Nanobody design against a bacterial cytoplasmic protein

A leucine in a loop between two cysteines marked the site on the target, a bacterial cytoplasmic protein. All structures and outcomes described here were computed, and none was measured at the bench.

Target sequence: MVIYDPEYLQQAHRASIFHKTQIEQSDICGCFYCLGIFYPDGILEWTDQENSAGETAWCPLCAMDAVIGSASGFPVTDRGFLIQMNAKWFSSDDDDETDE

Starting nanobody: EVQLVESGGGVVQPGGSLRLSCAASGFTLSDYRMYWYRQAAGIERELIASINSRGGTAYVDSVKGRFTISRDNSENTMYLQMNSLRAEDTGLYYCARNARKGDRLRRRHKRPKLYWGQGTLVTVSS

A model of the two together, with the target as the first chain:
Amino acid sequence: MVIYDPEYLQQAHRASIFHKTQIEQSDICGCFYCLGIFYPDGILEWTDQENSAGETAWCPLCAMDAVIGSASGFPVTDRGFLIQMNAKWFSSDDDDETDE
Amino acid sequence: EVQLVESGGGVVQPGGSLRLSCAASGFTLSDYRMYWYRQAAGIERELIASINSRGGTAYVDSVKGRFTISRDNSENTMYLQMNSLRAEDTGLYYCARNARKGDRLRRRHKRPKLYWGQGTLVTVSS
């Protein structure tokens, strides 16, 4: 199993925001929250519309802003990569939001 | 109180169809992102389909083209139409509601709490 070093995962995280152009150039996307894999045309929602660096995709399955496109050069379909990203960025240290 | 009650599971042959229902009470279903998950024996629950508050739908590749998520707001009920069923689709099927209304913009490094139904069993065997 490939073990990714923390610096590589840190760089991959930067590819998960302000990335609309890159996503549109991608063949496939992965989400490192729900581990879903999907085509860019499946993306339904974008945020950061007023950011000059570009918009950010929400995962169409889970709505987390954790999408990376293949045009980034990161191995977005490697489950081990997505799992290691998940472990680094989504620990259980902040997990309860309740609607009132 | 928030409640989700799944129904419609059963035994079906490969290639067959089933329609699952998720009856919601204690909230307006169309105000929330809703999910279908499934769980095969010995495996963690898998997100397979979602519908956002605006009616937009998404599917994992393994079910895309075979399963259709929908909702009927007048009955406060969500559905999963499952066609061309395969043995690997066997499992407990759960509906789930997002913790927050609508499509929140500031989810960063959080694990959202979901509200779960009890599950309905789907068995695909000959």

Numbering is sequential along each chain rather than by an antibody scheme, and residues are the binder's unless marked as the target's. That leucine, target Leu61, initially lay against binder Leu47, Ser50, Ala58 and Val60, while CDR3 stretched from target Trp58 to the target's acidic tail. The starting nanobody served as the first lead.

1. The CDR3 substitutions p.Leu105Ser and p.Pro112Leu replaced residues resting on target Trp58 and Tyr33, respectively. The pair was predicted to be harmful. No reliable pose emerged, so lost hydrophobic packing and a looser loop were only possible explanations.

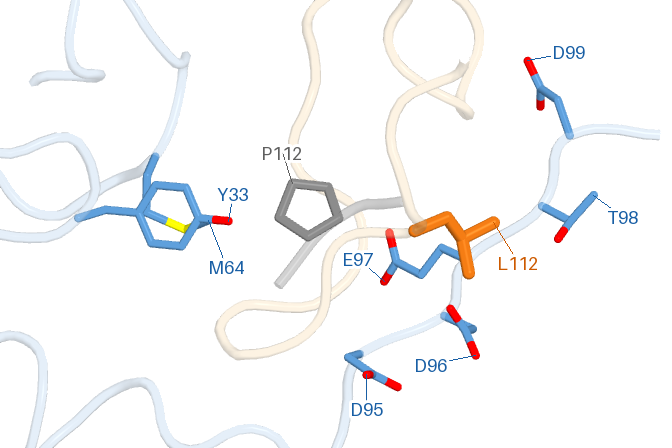
The p.Pro112Leu variant laid onto the earlier pose, with the old side chain gray, the new one orange and target residues, including Tyr33 and Met64, blue. Only one of the repeated predictions is pictured each time, with dashes for its possible hydrogen bonds; the text follows the consensus of the predictions, so the two can differ.

2. This candidate combined p.Asn52Asp, p.Ala99Ile, p.Arg104Gly and p.Arg111Asn. The first three positions only grazed the target, whereas Arg111 hydrogen-bonded to target Asn86 and the backbone of target Phe90, against which it also packed. Binding was predicted to be worse, and the placement was uncertain. Shortening residue 111 may have cost those contacts, but its effect was not isolated.

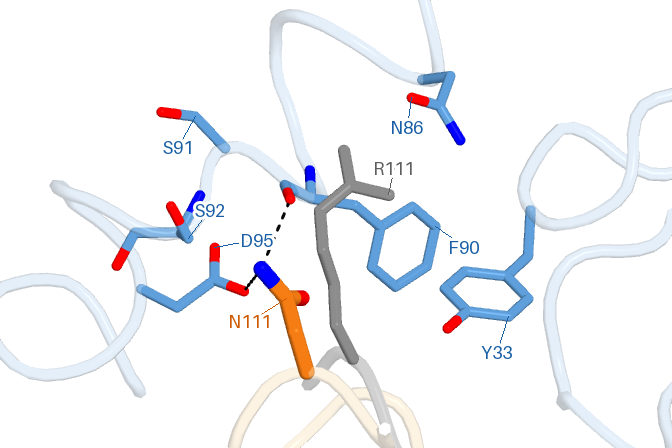
The p.Arg111Asn substitution beside target Tyr33, Asn86 and Phe90.

3. In CDR2, p.Asn52Lys and p.Thr57Leu changed residues that brushed target Leu44, with Asn52 also near target Glu45. The candidate was predicted to bind worse. It had no dependable pose, and such faint original contacts did not explain the loss.

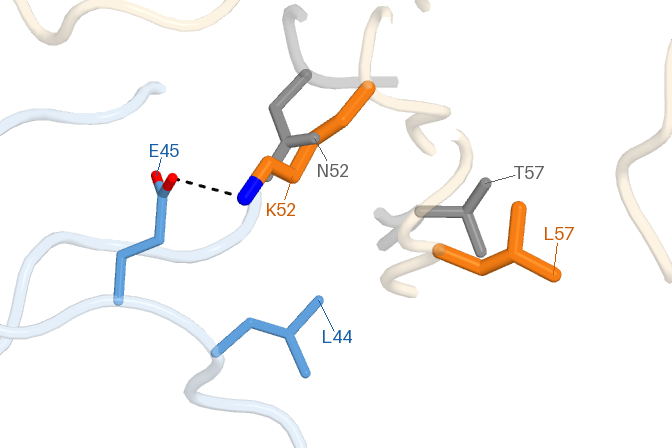
The p.Asn52Lys and p.Thr57Leu substitutions near target Leu44 and Glu45.

4. Next came p.Tyr32Lys, p.Ser50Arg, p.Tyr59Ile and p.Arg111His. Tyr32 had hydrogen-bonded to target Asp99, Ser50 to the backbone of target Pro60 and Leu61, and Arg111 to target Asn86 and Phe90; Tyr59 merely skimmed target Leu61. The set was predicted to be harmful, leaving the complex unresolved. Crowding by arginine in a serine's place was one plausible cause among several.

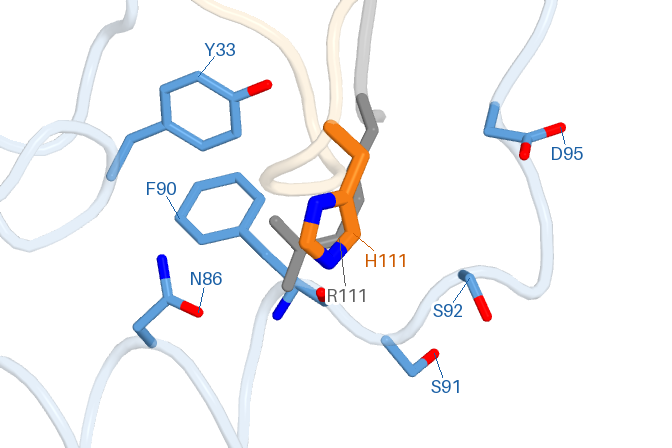
The p.Arg111His variant laid onto the earlier pose, with target Tyr33, Asn86 and Phe90.

5. The substitutions were p.Arg33His, p.Tyr35Phe, p.Ala58Met and p.Arg111Tyr. Arg33 had formed a salt bridge with target Glu45 and a hydrogen bond to the backbone of target Pro60. Tyr35 lay on target Cys62, Ala58 on target Pro60 and Leu61, and Arg111 on target Phe90. Worse binding was predicted, without a trustworthy pose. Disturbing three contacts with the cysteine loop together may have spoiled the fit.

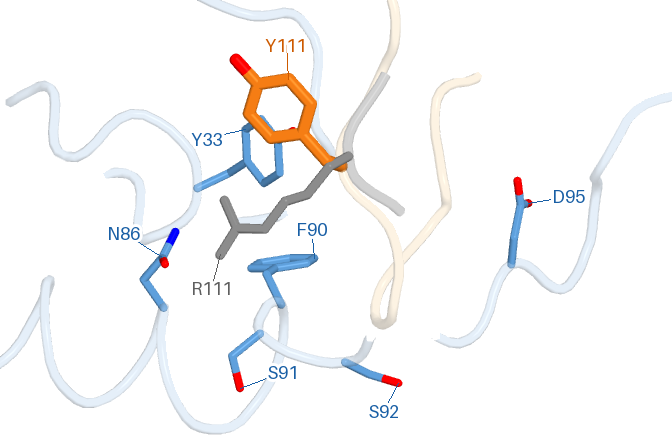
The p.Arg111Tyr substitution near target Tyr33, Asn86 and Phe90.

6. With p.Ser50Lys and p.Thr57Ile, the candidate replaced the hydroxyl that bonded to the backbone of target Pro60 and Leu61, along with a marginal neighbor of target Leu44. It was predicted to bind worse and could not be placed reliably. As in candidate 4, a long cationic side chain may have fitted poorly at position 50, although neither candidate tested that alone.

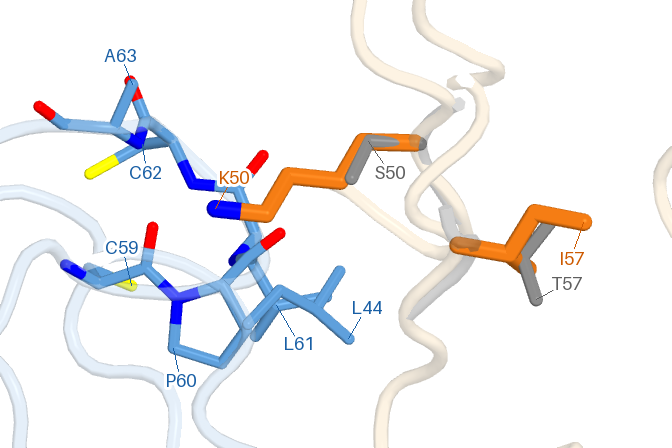
The p.Ser50Lys and p.Thr57Ile variant laid onto the earlier pose, with target Leu44, Pro60 and Leu61.

7. In CDR3, p.Arg104Phe and p.Leu105Gly altered two neighbors of target Trp58, which the arginine had grazed and the leucine had pressed against. This candidate was predicted to bind far better and became the current lead. Both new residues only brushed target Trp58 and Ala63. Framework Asp61 gained packing against target Ile28, while His109 lost its packing with target Trp89 and Arg111 its bond to target Phe90. These contacts did not explain so large a gain; glycine may have let the loop settle differently.

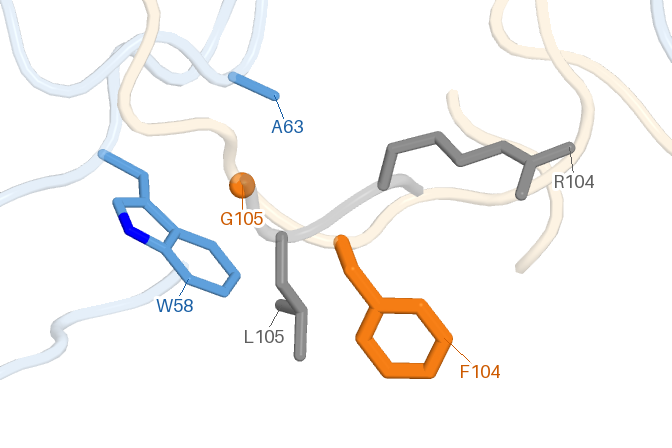
The p.Leu105Gly and p.Arg104Phe substitutions by target Trp58 and Ala63, with the old binder laid onto the new pose.

8. The substitutions p.Arg100Val and p.Phe104Gly removed large side chains in light contact with the target, the first at target Asp99 and the second at target Trp58 and Ala63. They were predicted to be helpful and were carried forward. Val100 packed against target Glu97 and Asp99, and binder Ala99 gained a main-chain hydrogen bond with target Asp99. Valine favors an extended backbone, which may have aided that pairing, though Gly104 could also have contributed.

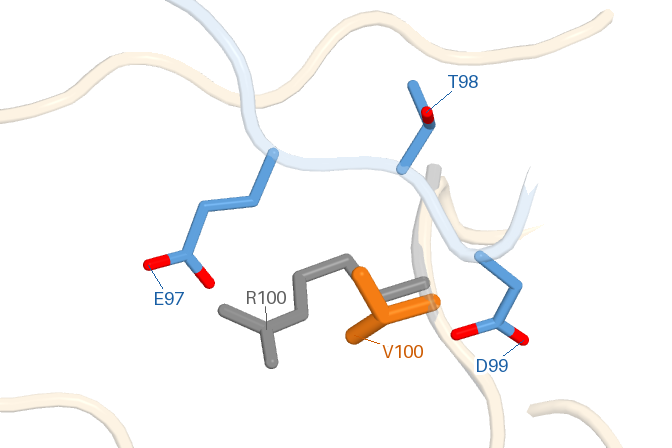
The p.Arg100Val substitution alongside target Glu97, Thr98 and Asp99.

9. This candidate carried p.Arg54Tyr and p.Arg111Asn. In the current lead, Arg54 of CDR2 formed a salt bridge with target Glu45, and Arg111 hydrogen-bonded to target Asn86. The pair was predicted to be very harmful, and no credible pose remained. Tyrosine lacks arginine's charge and asparagine also lacks its reach, so either loss could have mattered.

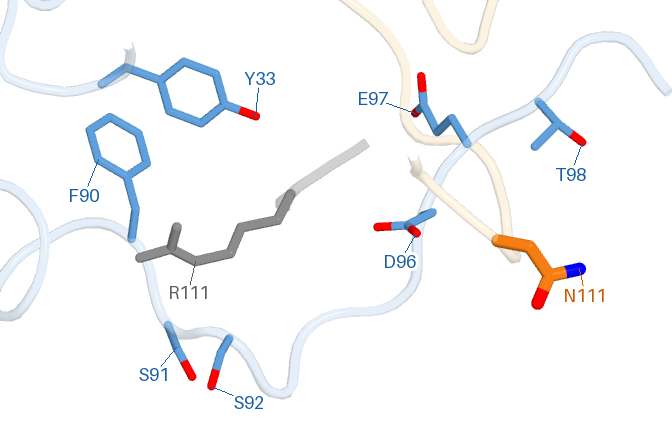
The p.Arg111Asn variant laid onto the earlier pose, with target Tyr33, Phe90 and Ser91.

10. Two leucines entered CDR3 through p.Asp103Leu and p.Gly105Leu. Asp103 had skimmed target Glu45 and Ala63, and Gly105 target Trp58 and Ala63. Binding was predicted to be far worse. Yet Leu103 packed against target Glu45 and Trp58, and Leu105 lay on target Met64 while pairing its backbone with target Ala63 and Asp65. Elsewhere, contacts were traded: Arg106 gained a salt bridge to target Asp48, for example, and Tyr32 lost its bond to target Asp99. The contacts did not account for the decline.

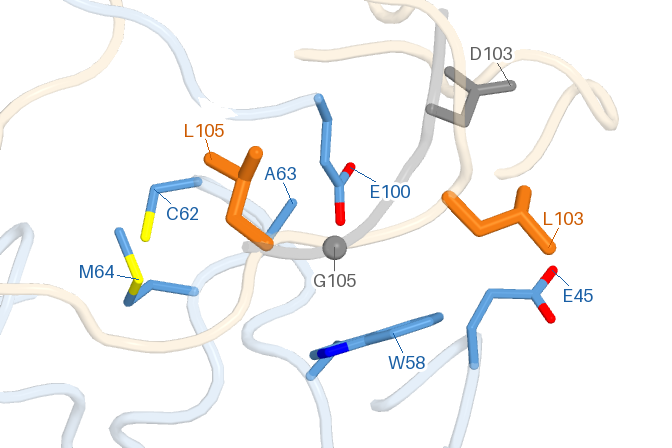
The p.Gly105Leu and p.Asp103Leu substitutions among target Glu45, Trp58, Ala63 and Met64.

11. Here p.Arg33Leu accompanied p.Gly105Leu. Arg33 of CDR1 had bonded to the backbone of target Pro60 and rested on target Cys62, while Gly105 hardly met the target. The candidate was predicted to bind far worse, with no settled placement. Leucine's side chain cannot donate a hydrogen bond, a plausible liability at position 33, but position 105 could have shared the blame.

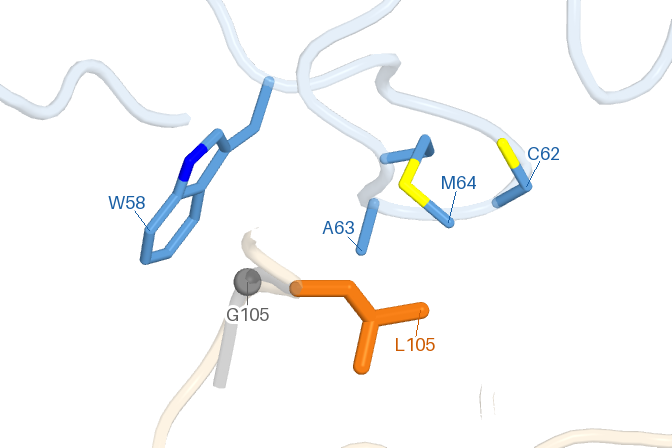
The p.Gly105Leu substitution near target Trp58, Ala63 and Met64.

12. The pair p.Gly56Leu and p.Val100Pro replaced a CDR2 glycine at the edge of target Leu44 and the valine lying on target Glu97 and Asp99. It was predicted to be strongly harmful and gave no reliable complex. Removing glycine and introducing proline both restrict the backbone, so either loop may have been distorted.

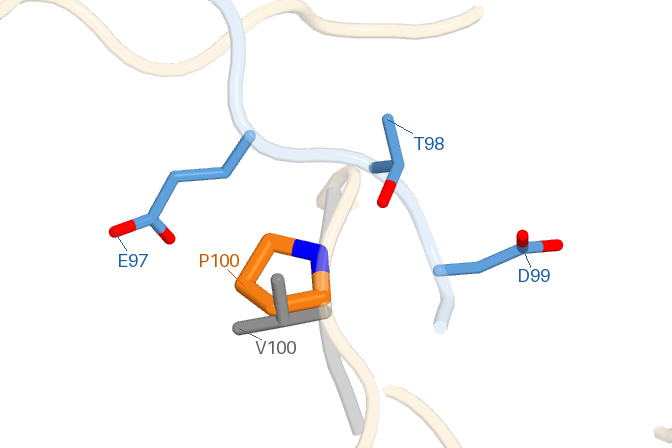
The p.Val100Pro substitution beside target Glu97, Thr98 and Asp99.

13. The substitutions p.Arg54Lys and p.Lys110Phe changed the salt-bridge partner of target Glu45 and a lysine packed against target Asp94 and Asp95. They were predicted to be harmless but brought no clear gain, so the current lead stood. Lys54 kept the bridge, while Phe110 only grazed target Tyr33, Met64 and Asp95. This suggested that a positive charge sufficed at position 54 and that the packing at 110 mattered little.

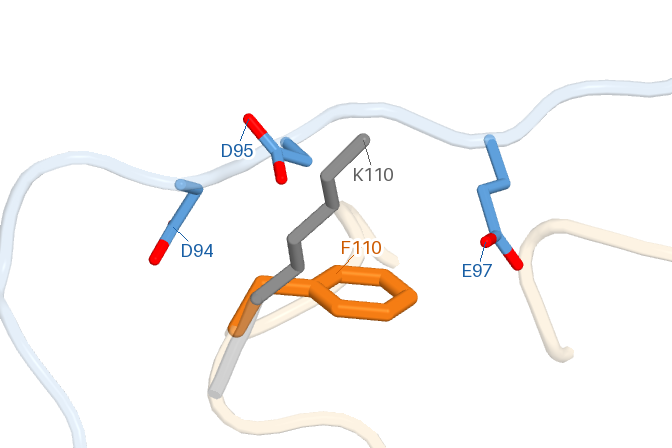
The p.Lys110Phe substitution near target Asp94, Asp95 and Glu97.

14. This candidate combined p.Asn98Asp, p.Asp103Leu, p.Gly105Leu and p.His109Ile in CDR3. Asn98 had no steady partner, Asp103 and Gly105 lightly met the region around target Ala63, and His109 brushed target Trp89, Phe90 and Ser91. Predicted to bind better, it became the current lead. Leu105 packed against target Trp58, and Ile109 skimmed target Met64 and Phe90. Arg108 gained hydrogen bonds to target His13, Ser16 and Asp65, although Tyr32, Arg33 and Asp61 gave up contacts. The same two leucines had fared badly in candidate 10, so Asp98, Ile109 or both made the difference, perhaps by reshaping the loop.

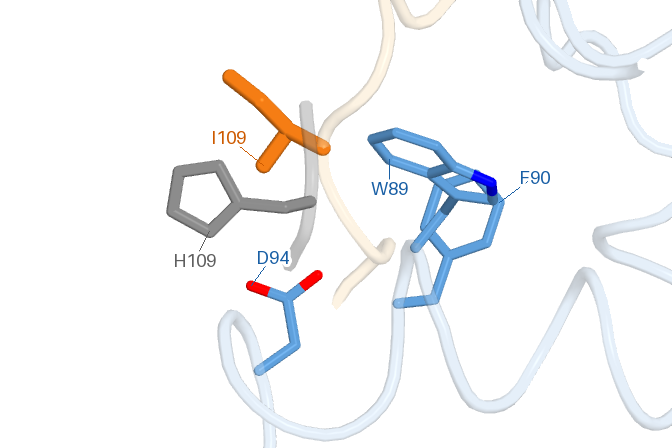
The p.His109Ile substitution by target Trp89, Phe90 and Asp94.

15. The next set was p.Arg33Tyr, p.Leu105Ser, p.Arg107His and p.Ile109His. Arg33 had bonded to the backbone of target Pro60 and Leu61, Leu105 and Arg107 lay on target Trp58, and Ile109 made only glancing contacts. Arg107 also formed salt bridges with target Asp48 and Asp65. Far worse binding was predicted, and the pose shifted. His107 hydrogen-bonded to target His13 and Asp65, and Ser105 paired backbones with target Ala63 and Asp65, but framework Asp61 lost its hold on target Ile37 and Tyr39. The new bonds apparently could not offset losing that hold and the salt bridges.

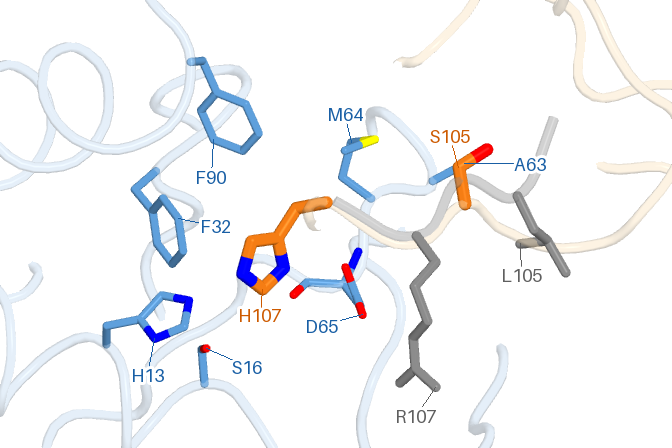
The p.Arg107His and p.Leu105Ser substitutions among target His13, Phe32, Ala63 and Asp65.

16. The substitutions p.Arg107Lys and p.Arg111Leu replaced the arginine bridging target Asp48 and Asp65 and the one that packed against target Tyr33 and bonded to it through its own backbone. The pair was predicted to be harmful. Lys107 retained target Asp48 and Trp58 but lost target Asp65, while Leu111 scarcely reached target Tyr33. Arginine's broad guanidinium group probably spanned both aspartates better than lysine's single amine, though the loss at 111 may also have counted.

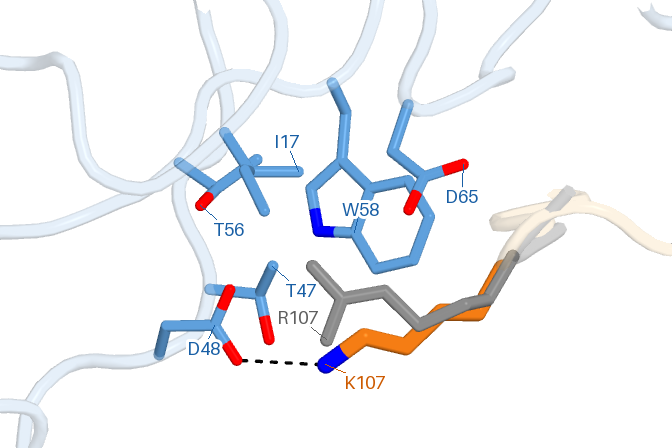
The p.Arg107Lys substitution with target Asp48, Trp58 and Asp65.

The best design overall was candidate 14: EVQLVESGGGVVQPGGSLRLSCAASGFTLSDYRMYWYRQAAGIERELIASINSRGGTAYVDSVKGRFTISRDNSENTMYLQMNSLRAEDTGLYYCARDAVKGLGLRRRIKRPKLYWGQGTLVTVSS

It was predicted to bind far better than the starting nanobody, with a confidently modelled interface. It carried p.Asn98Asp, p.Arg100Val, p.Asp103Leu, p.Arg104Gly and p.His109Ile, with position 105 back at its original leucine.

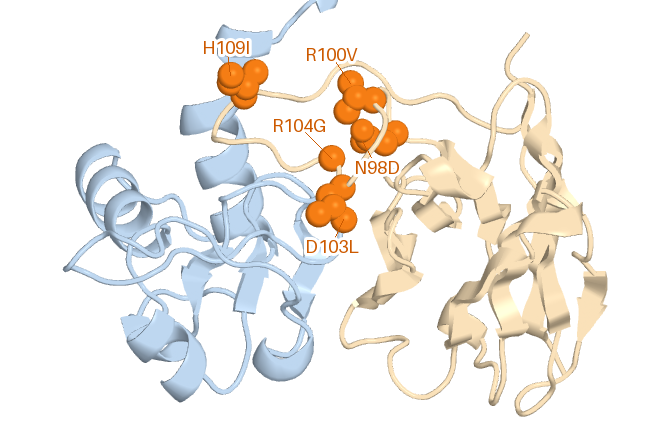
The whole final complex, with the target pale blue, the binder pale orange and side chains that differ from the start as orange spheres.

The predictions favored a close fit around target Pro60 and Leu61, with hydrogen-bond donors at Arg33 and Ser50 and nonpolar packing from Leu47 and Ala58. They also favored positive charges facing the target's acids: arginine or lysine at 54 for target Glu45, Arg107 for target Asp48 and Asp65, and Arg108 for target Asp65 and its polar neighbors. In the best design, Leu105 covered target Trp58, the Arg106 backbone paired with target Ala63 and Asp65, and Arg111 lay on target Tyr33. Framework Asp61 and Lys64 extended the interface to target Ile37, Tyr39 and Asp41. Positions 47, 61, 64, 106 and 108 were never varied, so their roles rested on modelled contacts alone.

The predictions disfavored candidates with long side chains at 50, tyrosine at 54, proline at 100, or replacements for Arg33, Arg107 or Arg111, although each such substitution came with others. Every predicted gain arose within CDR3, mostly at positions with little direct contact, which suggested keeping the anchoring residues and varying the loop that presented them.